Nanobody variants against an ester cyclase from Chloroflexota

Target ester cyclase: MVSQHKSAKITYQENLQVIQAFFESHDPVSFFAEDAEFYDMSQPEPLRGREAIGAMMHMMYQEAFSDARPESQGLMAGENAVVAEFIFHGKNTGSLMGAPPTSKTVAVPMIAVYEVEGSKIQRARLYYDSATMGRQLGLIE

Starting nanobody: QVQLQESGGGLVQAGGSLRLSCAASGNISSISSMGWYRQAPGKEREFVAAILYGGWTRYADSVKGRFTISRDNAKNTVYLQMNSLKPEDTAVYYCASGNQKYWGQGTQVTVSS

This is the structural model for those sequences.
Amino acid sequence: MVSQHKSAKITYQENLQVIQAFFESHDPVSFFAEDAEFYDMSQPEPLRGREAIGAMMHMMYQEAFSDARPESQGLMAGENAVVAEFIFHGKNTGSLMGAPPTSKTVAVPMIAVYEVEGSKIQRARLYYDSATMGRQLGLIE
Amino acid sequence: QVQLQESGGGLVQAGGSLRLSCAASGNISSISSMGWYRQAPGKEREFVAAILYGGWTRYADSVKGRFTISRDNAKNTVYLQMNSLKPEDTAVYYCASGNQKYWGQGTQVTVSS
Repeated sequence: MVSQHKSAKITYQENLQVIQAFFESHDPVSFFAEDAEFYDMSQPEPLRGREAIGAMMHMMYQEAFSDARPESQGLMAGENAVVAEFIFHGKNTGSLMGAPPTSKTVAVPMIAVYEVEGSKIQRARLYYDSATMGRQLGLIE
Repeated sequence: QVQLQESGGGLVQAGGSLRLSCAASGNISSISSMGWYRQAPGKEREFVAAILYGGWTRYADSVKGRFTISRDNAKNTVYLQMNSLKPEDTAVYYCASGNQKYWGQGTQVTVSS
């Protein structure tokens, strides 16, 4: 049995590598555990399961925004989690949850906390200022 | 191709309730969200509610607290529970895919005072 008191530095490096690969992947949905949870802190309930998370990613990267991409600002790894700072970029050329497209470009600072176990993301929590998103889309002042 | 079929419309008195259904068939795996829209006579079609596969929802301000969107993934069906109905809710209600490429035929909801 491998010791559970491995050096924290080795564990941090392993978690960091998982999230680095996730941000560069052509199949980011596969990095989530089958029963993973994804929180947007503006929603009362998380998405549960890889299929639900994939639907959200399809909406954000294939439907609502053209050229959607995260621009990494840095990663901070801990023993059980990685915090990613990034800017979400995209041009709103499609409907977003029934909202009509605005043709506006967004650059929204975000933080995500990824809880990693093995090589899979078990839980993700996304934090951003929804008012900043709304103002950039022209939906609020 | 995706086909959407609405049902459940009708005539109801103010304060009453109705539940609309939208059954989806065809290549439904290409659809990440579904929504309800409505169009009153002489007005433009307006958004009512949307649901993401997996359960996240959004509502128009005018229906928040009175309407609930839900889905049954096993039946590929989306529901709109409409409570505390008002005459201003009178409209043809349409089910649509989130990208608005596929639309149902519409179902009439009439709320009498």

The site spans a helical stretch of the target, from Glu51 to Glu63, and nearby strand and loop residues. Binder Leu52 sits against target Leu47, Met56, Met59 and Met97, and its CDR2 neighbours Tyr53, Trp56 and Arg58 extend the interface. Numbering is sequential along each chain, and residues are the binder's unless assigned to the target.

All structures and binding outcomes are computed, not measured. Each variant is made from the baseline, the best design so far.

1. The variant with serine in place of Gly54 and asparagine in place of Gln100 is predicted to bind far more weakly than the starting design. Gly54 only grazes target Leu47 and Ala52, as Gln100 does target Ser95 and Gly98. No reliable pose emerges, and the two effects cannot be separated.

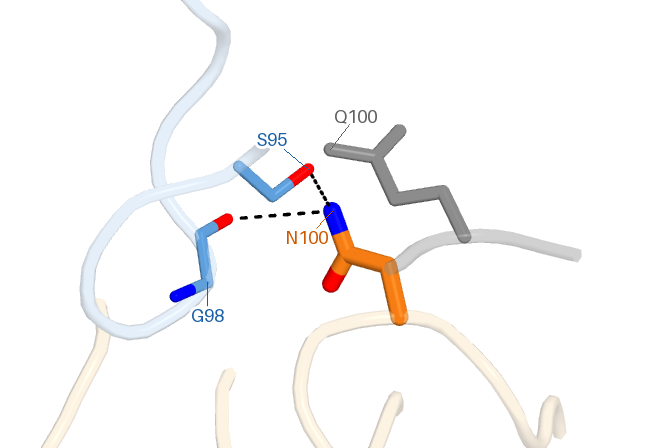
Asparagine (orange) in place of Gln100 (gray), with target Ser95 and Gly98 (blue). The close-ups each come from a single predicted structure, whose polar contacts are dashed; a bond that most other predictions lack is treated as absent in the text.

2. Compared with the baseline, the binder carrying asparagine in place of Arg58 and glutamate in place of Gln100 shows a gain in predicted affinity. Asn58 keeps arginine's hydrogen bond to the target Met97 backbone. In CDR3, Glu100 hydrogen-bonds to target Ser95, replacing a bond from the binder's Gly98 backbone, while framework Tyr37 gains one to the target Gly98 backbone. Either change may be responsible, and both are carried forward.

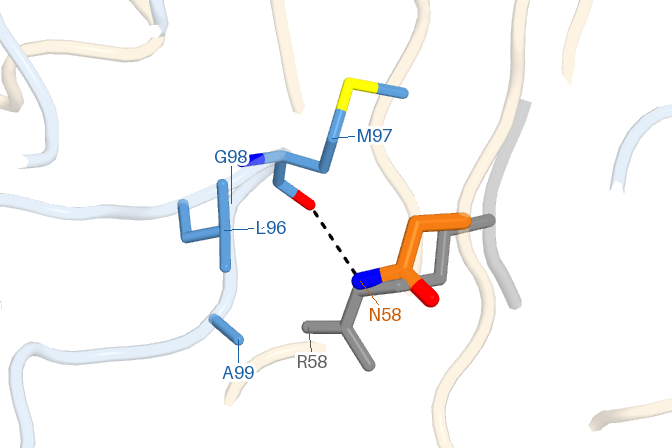
Asparagine in place of Arg58, with target Leu96 through Ala99.

3. With glycine in place of Leu52, modelled binding gets far worse. Leucine rests against target Met56, Met59 and Met97, whereas the variant has no dependable placement. Removing the side chain probably leaves this hydrophobic patch unfilled.

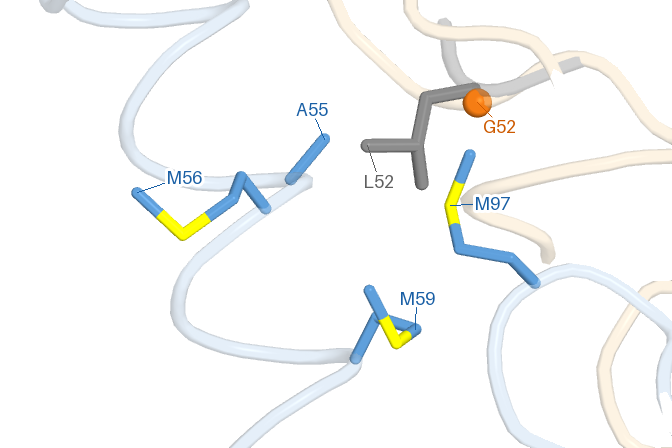
Glycine in place of Leu52, overlaid on the earlier pose, with target Met56, Met59 and Met97.

4. For methionine in place of Leu52, the computed result is near parity with the baseline. It meets the same three target methionines, suggesting that a flexible nonpolar chain of similar size can serve. Elsewhere, Ser32 leaves target Ala55 and Glu100 loses its bond to target Ser95. Leucine stays.

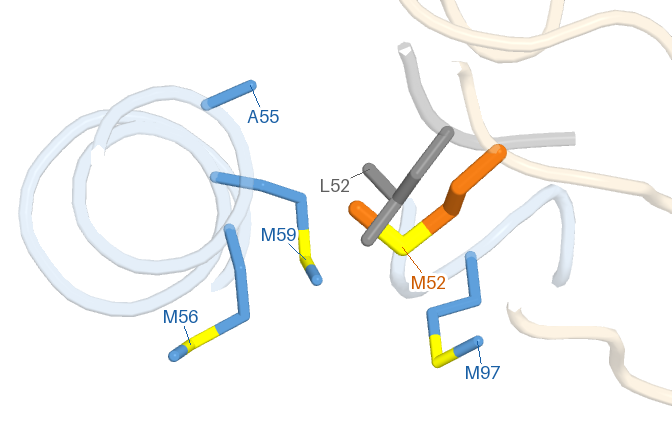
Methionine in place of Leu52, with target Ala55, Met56, Met59 and Met97.

5. The binder takes tryptophan in place of Asn58, and predicted binding is severely impaired. Asparagine lies against target Met97 and bonds to its backbone; the variant finds no convincing pose. A rigid indole may not fit where both asparagine and arginine can make that bond.

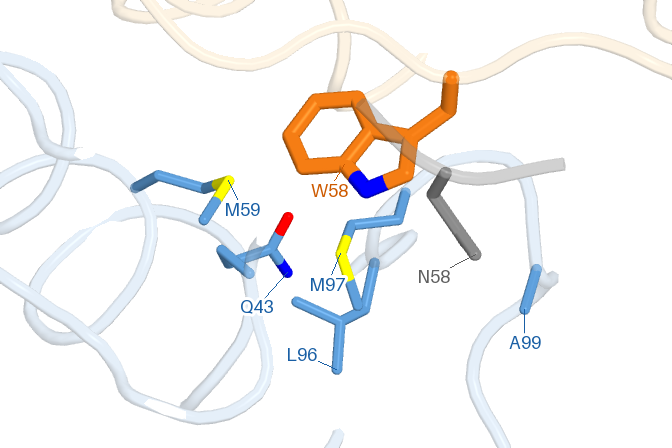
Tryptophan in place of Asn58, with target Gln43, Met59 and Met97.

6. The variant with arginine in place of Tyr53 is predicted to bind about as well as the baseline. Tyrosine's hydrogen bond to target Glu51 becomes a salt bridge. Any benefit may be offset as Ser32 loses its bond to target Glu63 and Leu52 its contact with target Met59. Tyrosine is retained.

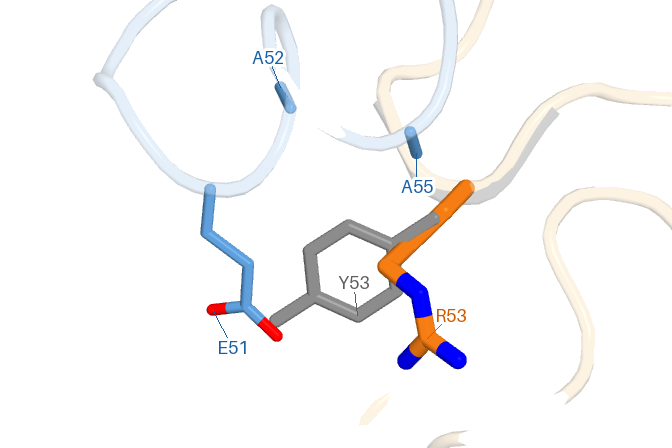
Arginine in place of Tyr53, with target Glu51, Ala52 and Ala55.

7. Relative to the baseline, valine in place of Thr57 brings essentially no change in computed affinity. Both residues hydrogen-bond to target Gln43 through their backbone, which probably makes the threonine hydroxyl dispensable. The baseline keeps threonine.

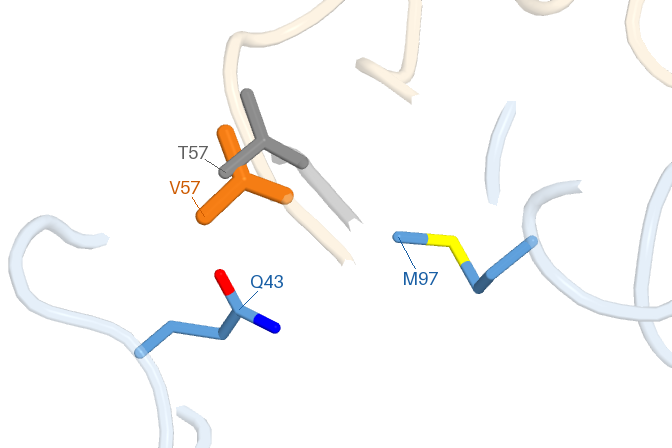
Valine in place of Thr57, with target Gln43 and Met97.

8. With threonine in place of Leu52 and isoleucine in place of Tyr53, predicted binding gets much worse. No trustworthy pose results. Threonine offers the target methionines less nonpolar surface, and isoleucine's side chain cannot hydrogen-bond to target Glu51, so either could contribute.

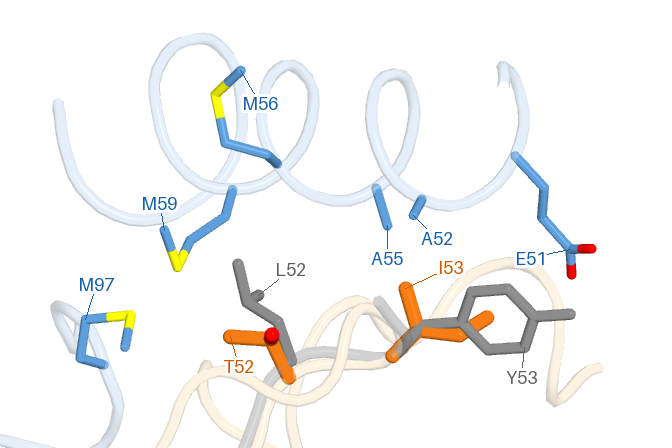
Threonine in place of Leu52 and isoleucine in place of Tyr53, with target Glu51, Met56, Met59 and Met97.

9. For leucine in place of Trp56, the result is a large loss in modelled binding. Tryptophan covers target Phe38, Tyr39, Asp40, Gln43, Leu47 and Met56 and hydrogen-bonds to the target Glu45 backbone. The variant cannot be placed reliably, plausibly because leucine lacks both the broad ring and its donor nitrogen.

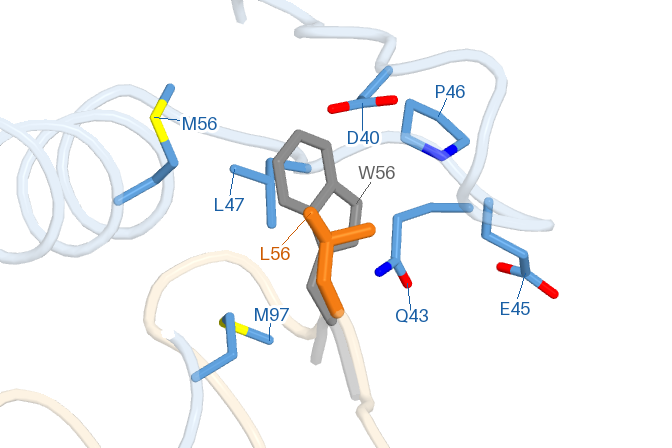
Leucine in place of Trp56, overlaid on the earlier pose, with target Asp40, Gln43, Glu45 and Leu47.

10. The binder receives leucine in place of Asn99, and predicted binding falls sharply. This CDR3 asparagine only brushes target Glu63, yet the variant has no credible pose. So light a contact does not explain the loss.

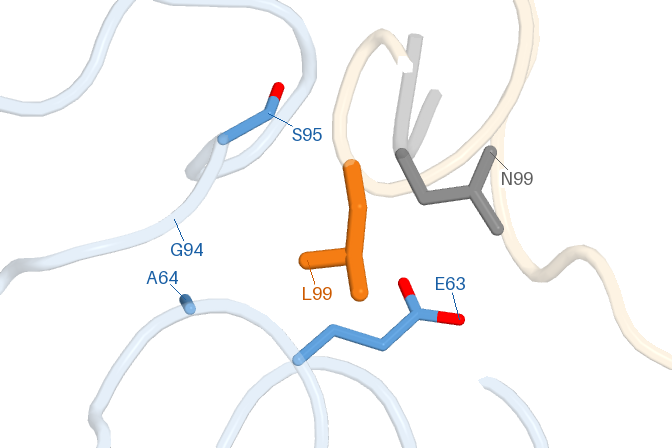
Leucine in place of Asn99, with target Glu63 and Ser95.

11. The variant with tyrosine in place of Leu52 is expected to bind far more weakly than the baseline. Leucine's fit among the target methionines gives way to an uncertain pose. A rigid ring tipped with a hydroxyl may suit this nonpolar patch poorly.

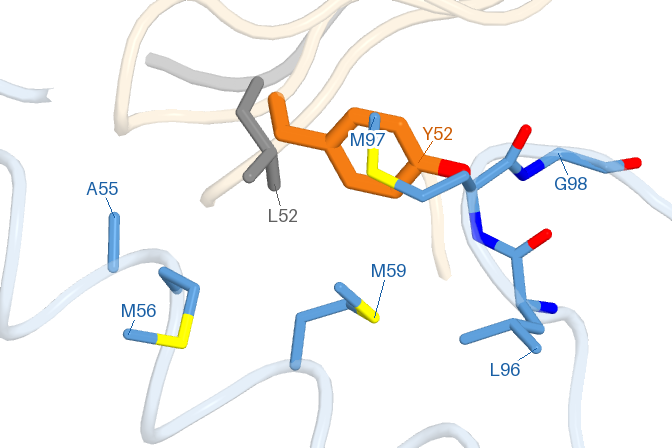
Tyrosine in place of Leu52, overlaid on the earlier pose, with target Met56, Met59 and Met97.

12. Compared with the baseline, the binder carrying tryptophan in place of Leu52 shows a loss of predicted affinity. The indole keeps all three target methionines and adds target Ala55, while Tyr37 and Phe47 reach target Pro100. However, hydrogen bonds from Ser32 to target Glu63 and from Tyr37 to target Gly98 disappear. The extra bulk seems to shift the interface, though at less cost than tyrosine.

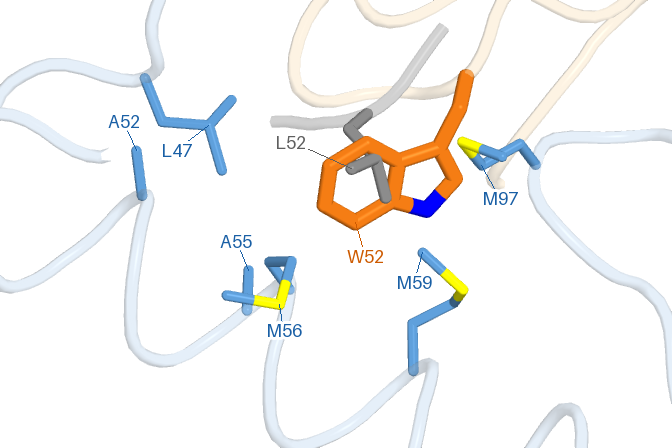
Tryptophan in place of Leu52, with target Ala55, Met56, Met59 and Met97.

13. With isoleucine in place of Tyr53 and proline in place of Gly55, computed binding gets far worse. No pose is well supported. Isoleucine removes the hydroxyl available to target Glu51, and proline may strain the loop where glycine skims target Leu47. Neither change is tested alone.

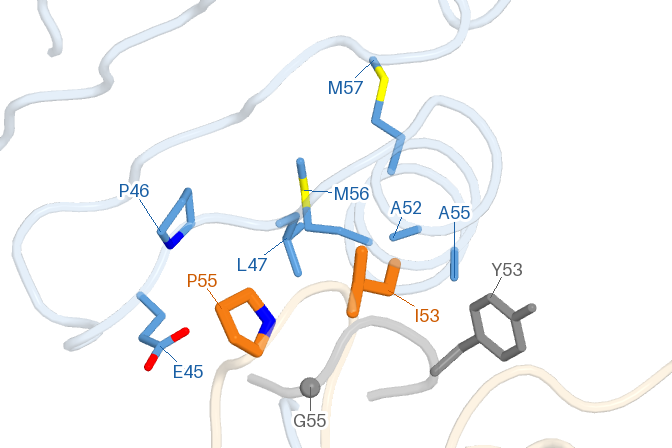
Isoleucine in place of Tyr53 and proline in place of Gly55, overlaid on the earlier pose, with target Glu45, Leu47 and Ala52.

14. For glutamate in place of Gly54, the predicted result is a gain over the baseline. Glycine's marginal contacts with target Leu47 and Ala52 become an equally faint one with target Glu45, so the benefit may be indirect. Ser32 now meets target Met59, Leu52 target Ala55, and Tyr53 target Leu47, although other contacts lapse, including Tyr37's bond to target Gly98. Glu54 joins the baseline.

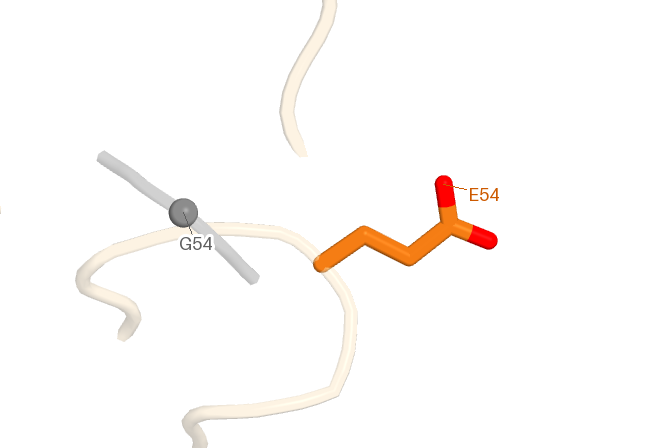
Glutamate in place of Gly54, with the old binder overlaid on the new pose.

15. The binder takes tryptophan in place of Ile51, and a steep drop in modelled binding follows. Isoleucine hardly reaches target Met97, so direct contacts do not explain why the variant lacks a reliable pose. The large ring might disturb the nanobody's own packing beneath CDR2.

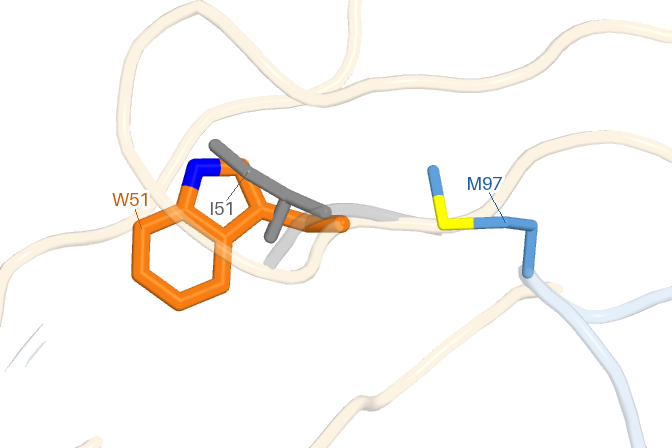
Tryptophan in place of Ile51, with target Met97.

16. The variant with serine in place of Gly55 is predicted to bind more strongly than the baseline. Glycine skims target Gln43 through Glu45, and serine lies just as lightly by target Leu47 and Ala52. Tyr53 leaves target Leu47 but regains its hydrogen bond and packing with target Glu51, and Asn58 settles against target Met97, suggesting a better-seated loop. Ser55 is carried forward.

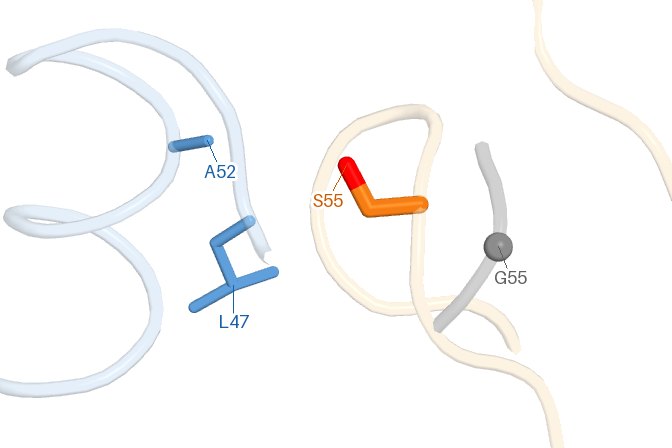
Serine in place of Gly55, with target Leu47 and Ala52 and the old binder overlaid on the new pose.

17. Against the baseline, the binder carrying tyrosine in place of Ser32 and asparagine in place of Tyr53 shows a large loss of computed affinity. In CDR1, Tyr32 keeps target Ala55 and adds target His58. Asn53, however, gives up the bond to target Glu51 and the packing along that helix. Its shorter reach is a plausible cause, though the paired changes leave this open.

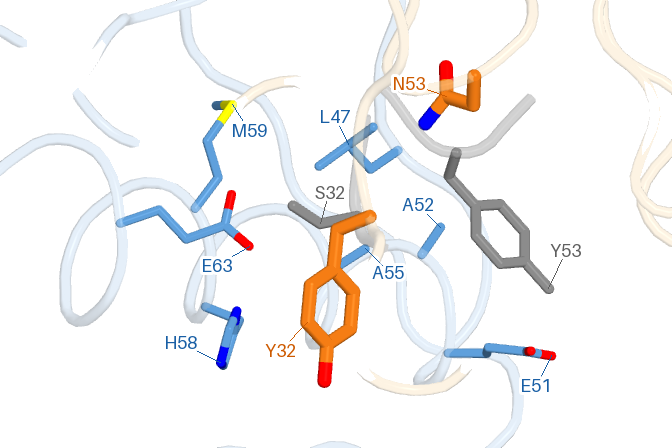
Tyrosine in place of Ser32 and asparagine in place of Tyr53, with target Glu51, Ala55 and His58.

18. With glycine in place of Ser33, predicted binding gets much worse. Serine lightly contacts target Met59 and Met97, while glycine makes no lasting contact. Hydrogen bonds appear elsewhere, but Leu52 loses target Met59 and Asn99 loses target Glu63. Serine may help hold the neighbouring loops in position.

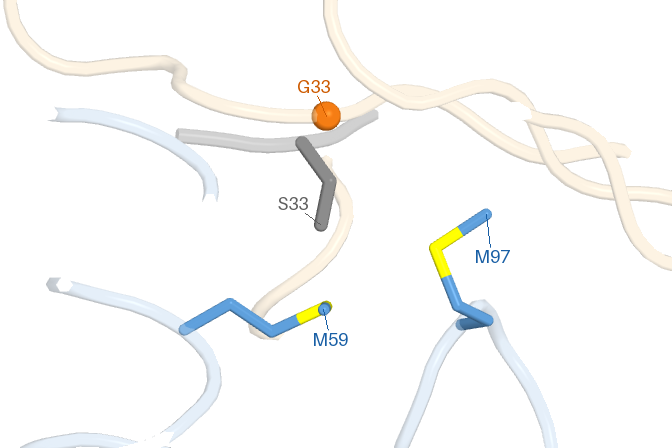
Glycine in place of Ser33, with target Met59 and Met97.

The best design overall is variant 16: QVQLQESGGGLVQAGGSLRLSCAASGNISSISSMGWYRQAPGKEREFVAAILYESWTNYADSVKGRFTISRDNAKNTVYLQMNSLKPEDTAVYYCASGNEKYWGQGTQVTVSS

It carries Glu54, Ser55, Asn58 and Glu100, has a confidently modelled interface, and is predicted to bind far better than the starting nanobody.

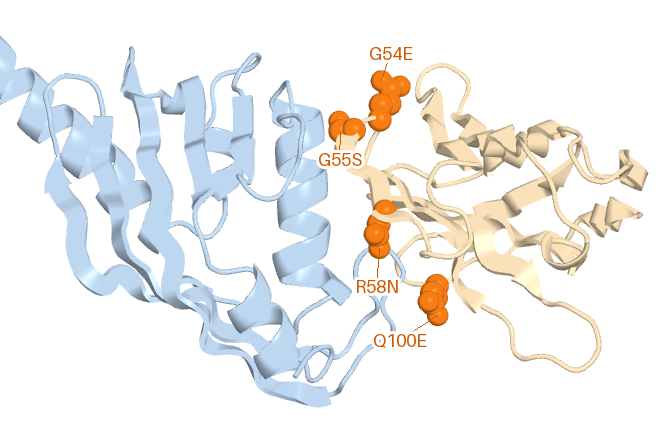
The final complex, with the target pale blue, the binder pale orange and the changed side chains as orange spheres.

The predictions favor an interface built on CDR2. Position 52 calls for a medium-sized nonpolar side chain, leucine or methionine, against target Met56, Met59 and Met97. Position 53 suits a long partner for target Glu51, tyrosine or arginine. Trp56 supplies broad packing and a bond to the target Glu45 backbone. Asn58 and Glu100, favored as a pair, hydrogen-bond to target Met97 and Ser95, while Glu54 and Ser55 appear to help indirectly.

The predictions argue against glycine or aromatic rings at 52, leucine at 56, and tryptophan at 51 or 58. They also favor keeping Ser33 and Asn99: a residue with little target contact is not necessarily free to change.